Designing an antibody against ketohydroxyglutarate aldolase

The target is ketohydroxyglutarate aldolase from Mycobacteriales, or possibly one domain of it.

Target sequence: MPDITLTVADDHLANIAAVADAARAAGMRVDQVLDQVGVICGSASDDCASTLRDLDGVDAVEAAATFRLPPPDSRVQ

Starting antibody Fv: VH: QVQLVQSGAEVKKPGASVKVSCKASGYTSPILEIHWVRQAPGQGLEWMGEINPNAGYTNYNEKFNTRVTMTRDTSTSTVYMELSSLRSEDTAVYYCVLREFDRSLTLFVYWGQGTTVTVSS VL: DIQLTQSPSFLSASVGDRVTITCSASTSLNQIEWYQQKPGKAPKLLIYTTDTLESGVPSRFSGSGSGTEFTLTISSLQPEDFATYYCHQRSINTSTFGQGTKLEIK

Co-folded model of the target and the binder:
């Protein structure tokens, strides 16, 4: 299952644990709840994405970012 | 109305295993999160673990991790808890619990009727 | 792992009394639940998300708290409130119950 991040709406931050539980019920494996920044990290199948976006308190559902590193021999670092 | 119906009482000898079933009825959505909780005579509630088959995970209380297995039969809306290497201190009532927040963040909690497991020589 | 400690473990009170039960957590929690259990019965949800009453629960019950300290209050004890009360938390990988508070009515 691809890694995803849920962004929790500002007016739901106090209830972020309940949002995470609702995400589990929608089929998400929750790996981390970052209550200070309003983010829930984990994984879900692509089939769950629309259900997750429709949860009250979820502003966004995004794939985990991938960073590209410069080549090992780069002299400009 | 949602009901969780558990299998009947069991009497077991030390060293045996027990498998308790929990079937949901009156439920129109897939069951996504079932917990197992036990209560020894005169004692408090003890969480044993959970199963979430759609997200593909189980989590067990480390006290039971080597002895408990939770499984699901998707075709019958039934979950199972199996406890092996039984000891007399495993004598308890075993509850299955559906605990689930919906999309509007309302919590729904349904308890099975309990299954008494007696472990005696 | 997260531990919940309830205080007191036993409480005896009269009808009409105000009763407060405390749940202390070993780490800061976002929210907790309260359950009531009568002898021979499965537990019943009273309060979730710290202070939200379950449907059908009398308004004499209330919940409050944050961080590591949470309370259940019964504003005017009734004879039917004789029961054992449990706090409960759900973390990412585990759930925990407090050891329970047995409330006896004089």
């Amino acid at each position: 299952m691809p890694d995803i991040t849920l962004t929790v709406a500002d007016d739901h931050l106090a209830n972020i644990a309940a949002v995470a539980d609702a995400a589990r019920a929608a089929g998400m494996r929750v790996d981390q709840v970052l209550d200070q920044v309003g983010v829930i990290c984990g994984s879900a199948s692509d089939d769950c994405a629309s259900t997750l976006r429709d949860l009250d308190g979820v502003d966004a559902v995004e794939a985990a970012a991938t960073f590209r590193l410069p080549p090992p021999d780069s002299r400009v670092q | 109305q949602v009901q969780l119906v558990q299998s009947g009482a069991e009497v077991k000898k030390p060293g045996a295993s027990v498998k308790v079933s929990c079937k949901a009825s009156g439920y129109t959505s897939p069951i996504l999160e079932i917990h197992w909780v036990r209560q020894a005579p005169g004692q408090g509630l003890e969480w044993m673990g959970e199963i979430n088959p759609n997200a593909g995970y189980t989590n067990y209380n480390e006290k039971f991790n080597t002895r408990v297995t939770m499984t699901r039969d998707t075709s019958t809306s039934t979950v199972y808890m199996e406890l092996s290497s039984l000891r007399s201190e495993d004598t308890a009532v075993y509850y299955c619990v559906l605990r689930e927040f919906d999309r509007s963040l309302t919590l729904f909690v349904y308890w099975g009727q309990g299954t008494t497991v007696t472990v005696s020589s | 792992d997260i531990q919940l400690t309830q205080s007191p473990s036993f409480l005896s009170a009269s009808v009409g009394d105000r009763v407060t039960i405390t749940c202390s957590a070993s780490t800061s929690l976002n929210q907790i639940e309260w359950y009531q259990q009568k002898p021979g019965k499965a537990p019943k949800l009273l309060i979730y998300t710290t202070d939200t009453l379950e449907s059908g629960v009398p308004s004499r019950f209330s919940g409050s708290g944050s961080g590591t300290e949470f309370t259940l209050t019964i504003s005017s004890l009734q004879p039917e409130d004789f029961a054992t009360y449990y706090c409960h938390q759900r973390s990412i990988n585990t759930s925990t119950f407090g050891q329970g508070t047995k409330l006896e009515i004089k």

The site centers on an alanine-rich target helix bearing Asp21 and Arg24, flanked by a strand from Arg29 to Val33 and a patch around Asp54 to Asp56. Numbering is sequential along each chain, without an antibody numbering scheme. Every structure and binding outcome here comes from computation rather than experiment. Each step modifies the parent sequence, the best design so far.

Problem: Heavy-chain Tyr57 in CDR-H2 rests against target Arg29. Is changing tyrosine 57 to arginine harmful or helpful to the complex?

Solution: Very harmful, by prediction, and the parent stays. No reliable pose emerges. Trading an aromatic ring for a positive charge beside Arg29 may be costly in these surroundings.

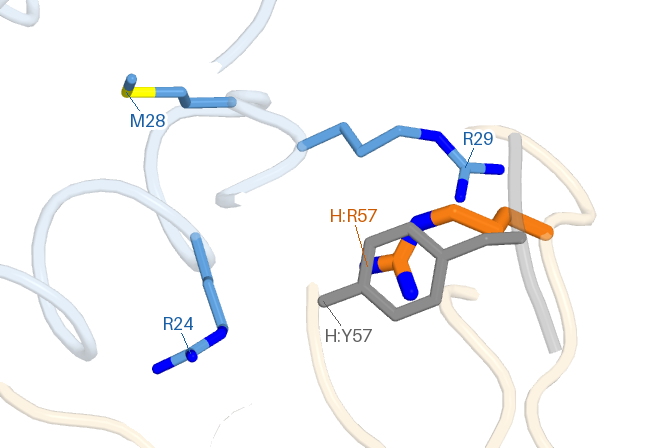
Heavy-chain tyrosine 57 (gray) to arginine (orange) is overlaid on the parent pose, with target Arg24, Met28 and Arg29 in blue. Only one of the repeated predictions is pictured each time, with dashes for its possible hydrogen bonds; the text follows the consensus of the predictions, so the two can differ.

Problem: Heavy-chain Asp102 in CDR-H3 only grazes target Ala22. Would aspartate 102 to lysine strengthen the antibody's grip?

Solution: No, the predicted grip is far weaker, so aspartate stays. The variant's placement is uncertain, and so faint a contact does not explain the loss.

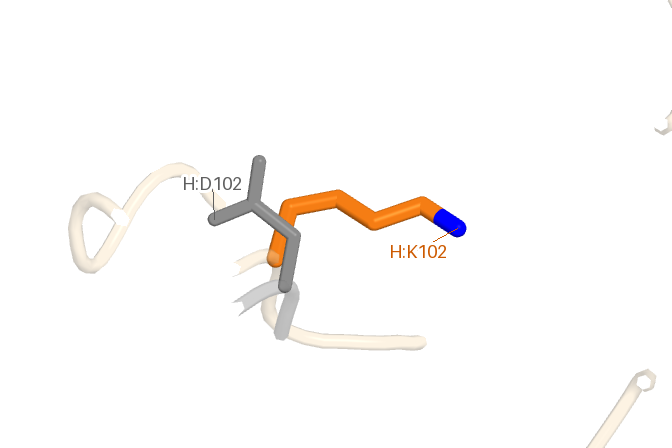
Heavy-chain aspartate 102 to lysine is overlaid on the parent pose, with no target residue near enough to draw.

Problem: Heavy-chain Ala55 touches target Gly27, while heavy-chain Arg103 lies against target Asp54 and Leu55 and hydrogen-bonds to the backbone of Asp54 and Asp56. How is binding affected by alanine 55 to glycine plus arginine 103 to asparagine?

Solution: Very negatively, in the model, and both are discarded. No dependable pose is found. Shorter side chains could give up packing, but neither replacement can be blamed individually.

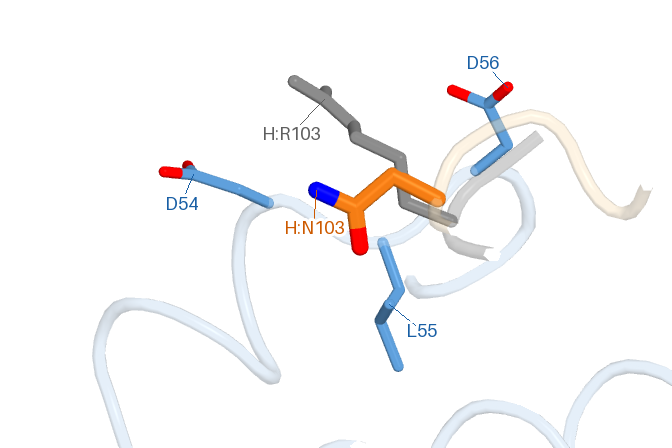
Heavy-chain arginine 103 to asparagine is shown with target Asp54, Leu55 and Asp56.

Problem: Light-chain Ile92 in CDR-L3 leans on target Asp31 and Gln32. Is the isoleucine 92 to aspartate variant a poorer binder than the parent sequence?

Solution: Yes, it is predicted to be far poorer and is dropped. Its docking is unresolved, but an acid near Asp31 plausibly swaps packing for repulsion.

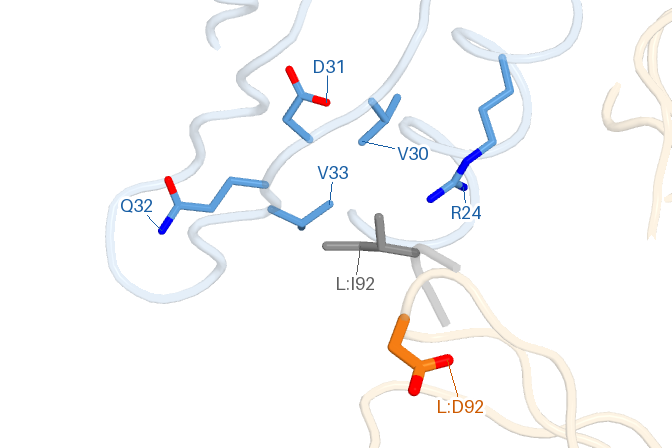
Light-chain isoleucine 92 to aspartate is overlaid on the parent pose beside target Arg24 and Val30 through Val33.

Problem: This step changes heavy-chain aspartate 102 to tryptophan, at the fringe of target Ala22. Should the variant be considered a downgrade?

Solution: Yes, a large predicted downgrade, with no trustworthy pose. Aspartate stays. Since two dissimilar replacements both fail, it may support the shape of CDR-H3.

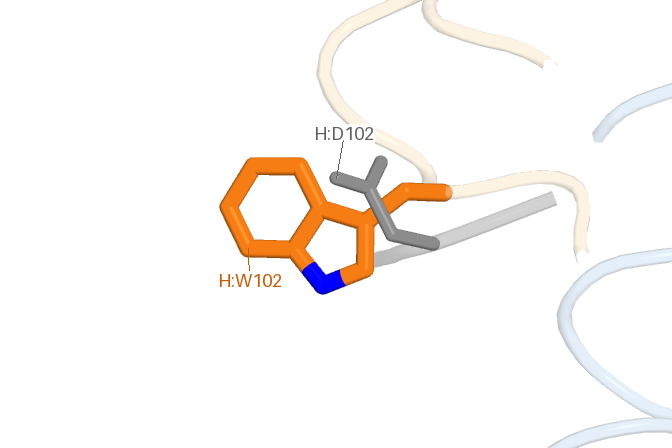
Heavy-chain aspartate 102 to tryptophan is overlaid on the parent pose, with no target residue within drawing range.

Problem: Heavy-chain tyrosine 57 to asparagine puts a small amide where the ring meets target Arg29. If built, would this variant beat the parent sequence?

Solution: Probably not; it is expected to fall far short, and tyrosine remains. The complex cannot be modelled with confidence. Asparagine is uncharged, so losing the ring's broad surface seems costly in itself.

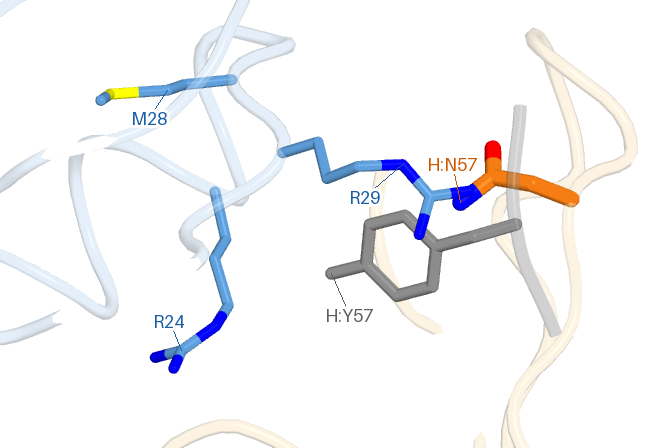
Heavy-chain tyrosine 57 to asparagine is overlaid on the parent pose near target Arg24, Met28 and Arg29.

Problem: Light-chain Arg90 in CDR-L3 forms a salt bridge with target Asp21 but also presses against the like-charged target Arg24. Is arginine 90 to valine harmful or helpful?

Solution: Markedly harmful, as computed, so it is set aside. No clear pose results. A short, nonpolar side chain probably offers little to either charged neighbor.

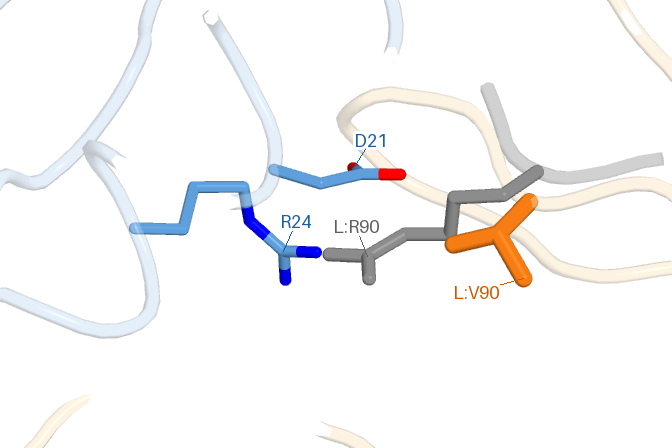
Light-chain arginine 90 to valine is shown with target Asp21 and Arg24.

Problem: Heavy-chain Leu105 in CDR-H3 nestles against target Ala18 and Val19. Would leucine 105 to threonine tighten the grip?

Solution: No, the modelled grip weakens greatly, and leucine is kept. The pose is uncertain, but shorter, more polar threonine likely covers this nonpolar patch poorly.

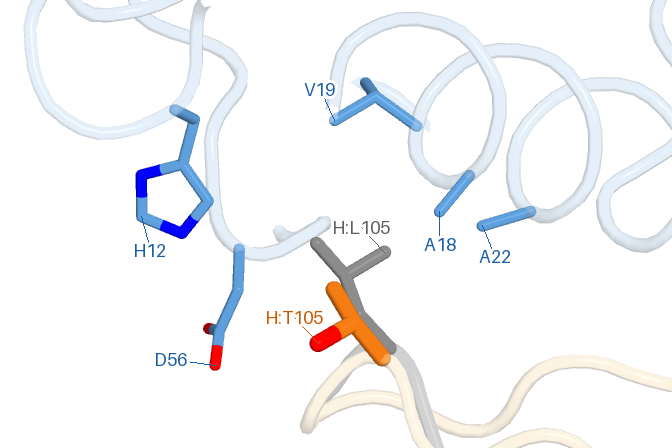
Heavy-chain leucine 105 to threonine is overlaid on the parent pose near target Ala18, Val19 and Ala22.

Problem: Heavy-chain Phe101 in CDR-H3 lies across target Ala18, Asp21 and Ala22. How is binding affected by phenylalanine 101 to tryptophan?

Solution: Positively, by prediction, and this becomes the parent sequence. Tryptophan touches the same residues, and its larger ring may cover the flat helix face better. Nearby, heavy-chain Leu32 reaches target Ala26, and light-chain Gln31 hydrogen-bonds to the target Ala18 backbone. Heavy-chain Leu105 shifts from target Val19 to Asp56, and light-chain Ile92 leaves target Asp31.

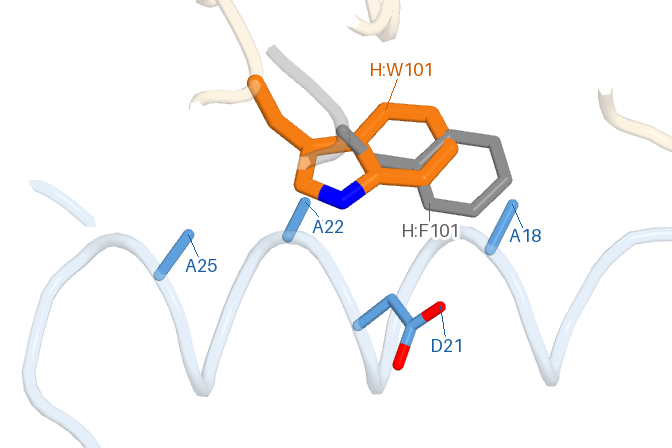
Heavy-chain phenylalanine 101 to tryptophan is shown with target Ala18, Asp21, Ala22 and Ala25.

Problem: Heavy-chain Leu105 now sits against target Asp56. Is the leucine 105 to isoleucine variant a poorer binder than the parent?

Solution: Yes, much poorer in the model, so leucine stays. No convincing pose appears. These residues are equal in size, which suggests that the position of the branch matters.

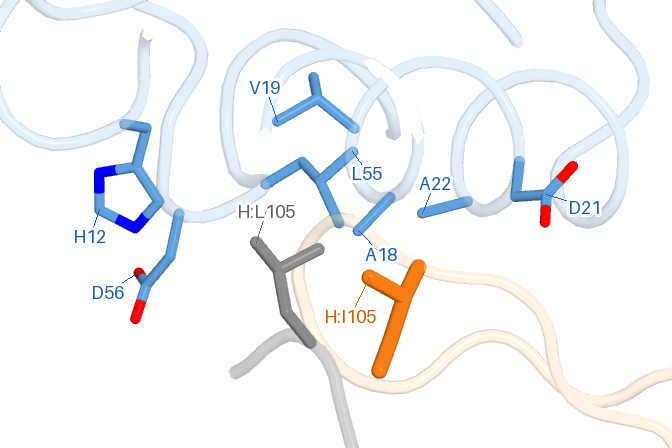
Heavy-chain leucine 105 to isoleucine is overlaid on the parent pose near target Ala18, Val19 and Asp56.

Problem: This step pairs heavy-chain leucine 105 to alanine, beside target Asp56, with light-chain arginine 90 to threonine, beside target Asp21 and Arg24. Does it count as a downgrade?

Solution: Yes, a steep predicted downgrade, and neither is kept. The binding arrangement is unresolved. Both remove bulk from the interface, and either could be responsible.

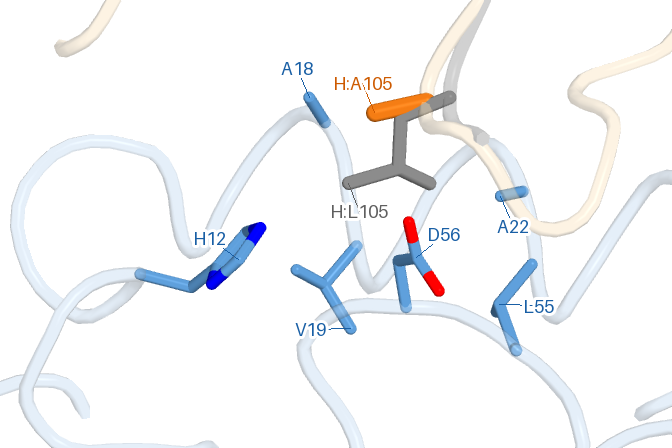
Heavy-chain leucine 105 to alanine is overlaid on the parent pose near target Val19, Leu55 and Asp56.

Problem: Heavy-chain Glu33 in CDR-H1 hydrogen-bonds to the target Ala25 backbone, and light-chain Arg90 still pairs with target Asp21. Would a variant built with glutamate 33 to serine and arginine 90 to threonine beat the parent?

Solution: Probably not; it is computed to fall far short, and the parent stands. Ser33 scarcely reaches Ala25, and Thr90 only brushes target Asp21 and Arg24. Light-chain Gln31 also loses its bond to target Ala18. Both new side chains may be too small to engage the helix.

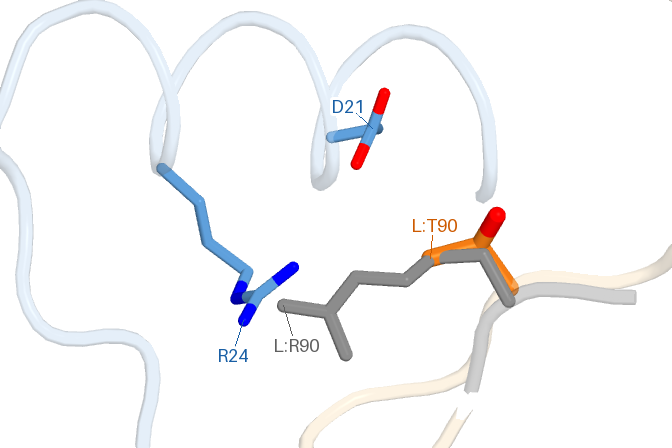
Light-chain arginine 90 to threonine is shown with target Asp21 and Arg24.

Problem: Starting from those same contacts with target Ala25, Asp21 and Arg24, is heavy-chain glutamate 33 to leucine plus light-chain arginine 90 to aspartate harmful or helpful?

Solution: Helpful, by prediction, and both enter the parent sequence. Leu33 packs against Arg24 and Ala25, while Asp90 forms a salt bridge with Arg24, though it sits near the like-charged Asp21. Heavy-chain Ile31 gains target Ala22, Ala25 and Thr51 as its neighbor Leu32 loses packing, and heavy-chain Arg99 loses its bridge to Asp21. Better nonpolar cover and relief of repulsion at Arg24 may both contribute; their shares cannot be separated.

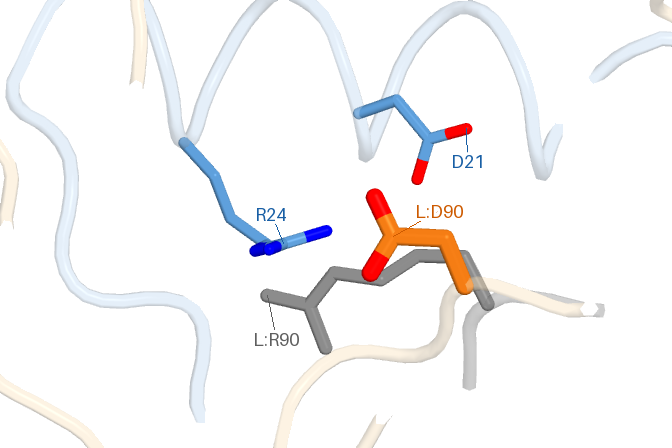
Light-chain arginine 90 to aspartate is shown with target Asp21 and Arg24.

Problem: Heavy-chain Tyr57 now spans target Gly27 to Arg29 and hydrogen-bonds to the backbone of target Arg24 and Met28. Light-chain Ser91 skims Arg24. Would tyrosine 57 to glutamate with serine 91 to glycine strengthen the grip?

Solution: No, the predicted grip weakens, and both are dropped. Glu57 forms a salt bridge with Arg29, and the Gly91 backbone bonds to Arg24. However, heavy-chain Leu33 and Asn52 lose contacts with Arg24, and heavy-chain Ala55 leaves Gly27. The new polar links apparently do not repay that lost fit.

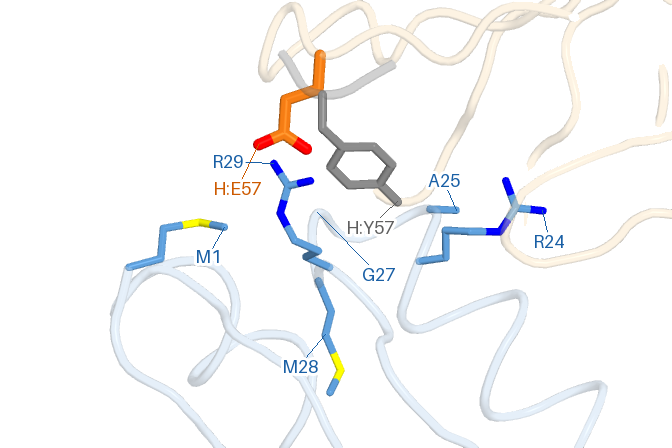
Heavy-chain tyrosine 57 to glutamate is shown with target Arg24, Gly27, Met28 and Arg29.

Problem: Heavy-chain Leu33 covers target Arg24 and Ala25, while light-chain Ser91 hardly meets Arg24. How is binding affected by leucine 33 to phenylalanine with serine 91 to arginine?

Solution: Very negatively, as modelled, so the parent is unchanged. Phe33 keeps the same partners and Arg91 reaches target Ala17, but heavy-chain Ala55, Thr58 and Arg103 lose contacts with target Gly27, Arg29 and Asp54, respectively. Added bulk at either position may displace the edges of the interface.

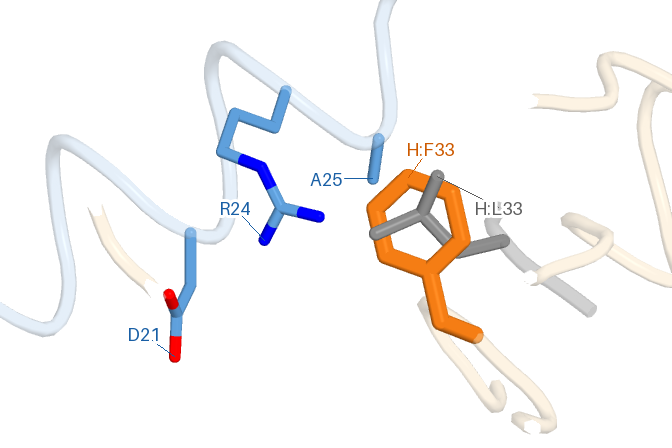
Heavy-chain leucine 33 to phenylalanine is shown with target Asp21, Arg24 and Ala25.

Problem: Heavy-chain Pro30 in CDR-H1 lightly touches target Ala25 and Thr51, and light-chain Asp90 pairs with target Arg24 close to Asp21. Does proline 30 to aspartate with aspartate 90 to glutamine make a poorer binder?

Solution: No, a better predicted binder, and both carry forward. Asp30 remains peripheral, while Gln90 gives up the salt bridge and rests against Asp21. Light-chain Asn30 gains hydrogen bonds to the backbone of target Ala14 and Ala17, and the light-chain Ile92 backbone bonds to Arg24, although heavy-chain Leu105 leaves target Ala18. Removing repulsion at Asp21 is a plausible cause, but replacing proline could also reshape CDR-H1.

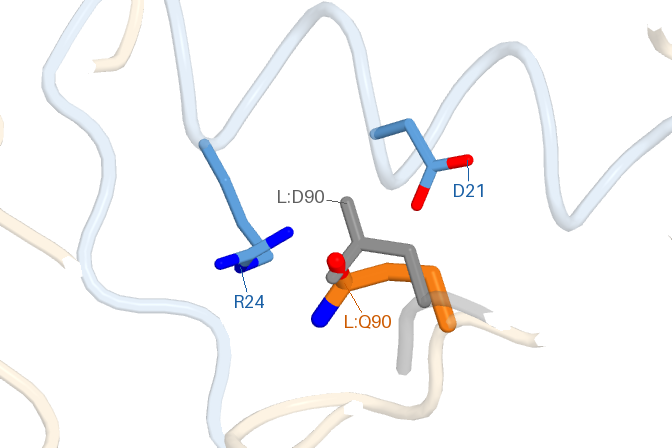
Light-chain aspartate 90 to glutamine is shown with target Asp21 and Arg24.

Problem: Heavy-chain Asn52 in CDR-H2 hydrogen-bonds to the backbone of target Arg24 and Ala25. Heavy-chain Tyr57 also bonds to Arg24 and covers target Gly27 and Arg29. Should asparagine 52 to phenylalanine with tyrosine 57 to arginine be considered a downgrade?

Solution: No, the prediction is essentially a lateral move, and the parent is retained. Phe52 packs against Arg24 and Ala25 as heavy-chain Leu33 loses Arg24. Arg57 bonds to the target Met28 backbone and lies along Arg29 despite their like charges. Arginine fares badly here in the starting design, so Phe52 or the intervening replacements may compensate.

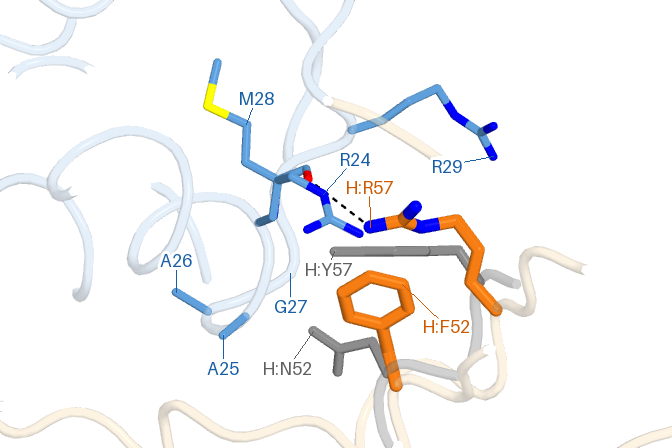
Heavy-chain asparagine 52 to phenylalanine and tyrosine 57 to arginine are shown with target Arg24 through Arg29.

The best design overall is: VH: QVQLVQSGAEVKKPGASVKVSCKASGYTSDILLIHWVRQAPGQGLEWMGEINPNAGYTNYNEKFNTRVTMTRDTSTSTVYMELSSLRSEDTAVYYCVLREWDRSLTLFVYWGQGTTVTVSS VL: DIQLTQSPSFLSASVGDRVTITCSASTSLNQIEWYQQKPGKAPKLLIYTTDTLESGVPSRFSGSGSGTEFTLTISSLQPEDFATYYCHQQSINTSTFGQGTKLEIK

It combines heavy-chain proline 30 to aspartate, glutamate 33 to leucine and phenylalanine 101 to tryptophan with light-chain arginine 90 to glutamine. Its predicted binding is far better than the starting design's, and its interface is modelled with confidence.

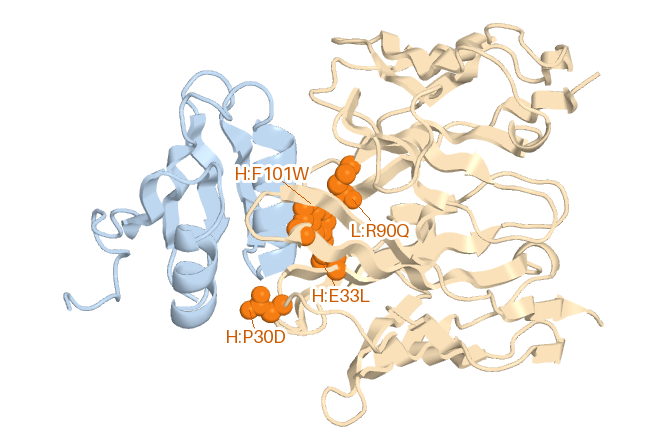
The final complex shows the target in pale blue and the antibody in pale orange, with side chains that differ from the start as orange spheres.

The predictions favor nonpolar cover over target Ala22, Ala25 and Ala26, supplied by heavy-chain Ile31, Leu33 and Trp101. Of these, only tryptophan has its benefit shown in isolation. They also favor leucine at heavy-chain 105, near target Val19, and isoleucine over aspartate at light-chain 92, against the target strand.

At the charged center, the favored design sets neutral, polar light-chain Gln31 and Gln90 against target Asp21, while heavy-chain Glu50 pairs with target Arg24. Heavy-chain Asn52, Tyr57 and Arg103 and light-chain Asn30 hydrogen-bond to the target backbone, with the tyrosine ring also covering target Gly27 and Arg29.

The predictions discourage valine or threonine at light-chain 90, smaller or differently branched residues at heavy-chain 105, and enlarging heavy-chain 33 and light-chain 91 together. Variants that replace heavy-chain Tyr57 at best break even, and heavy-chain Asp102 appears worth keeping even though it hardly meets the target.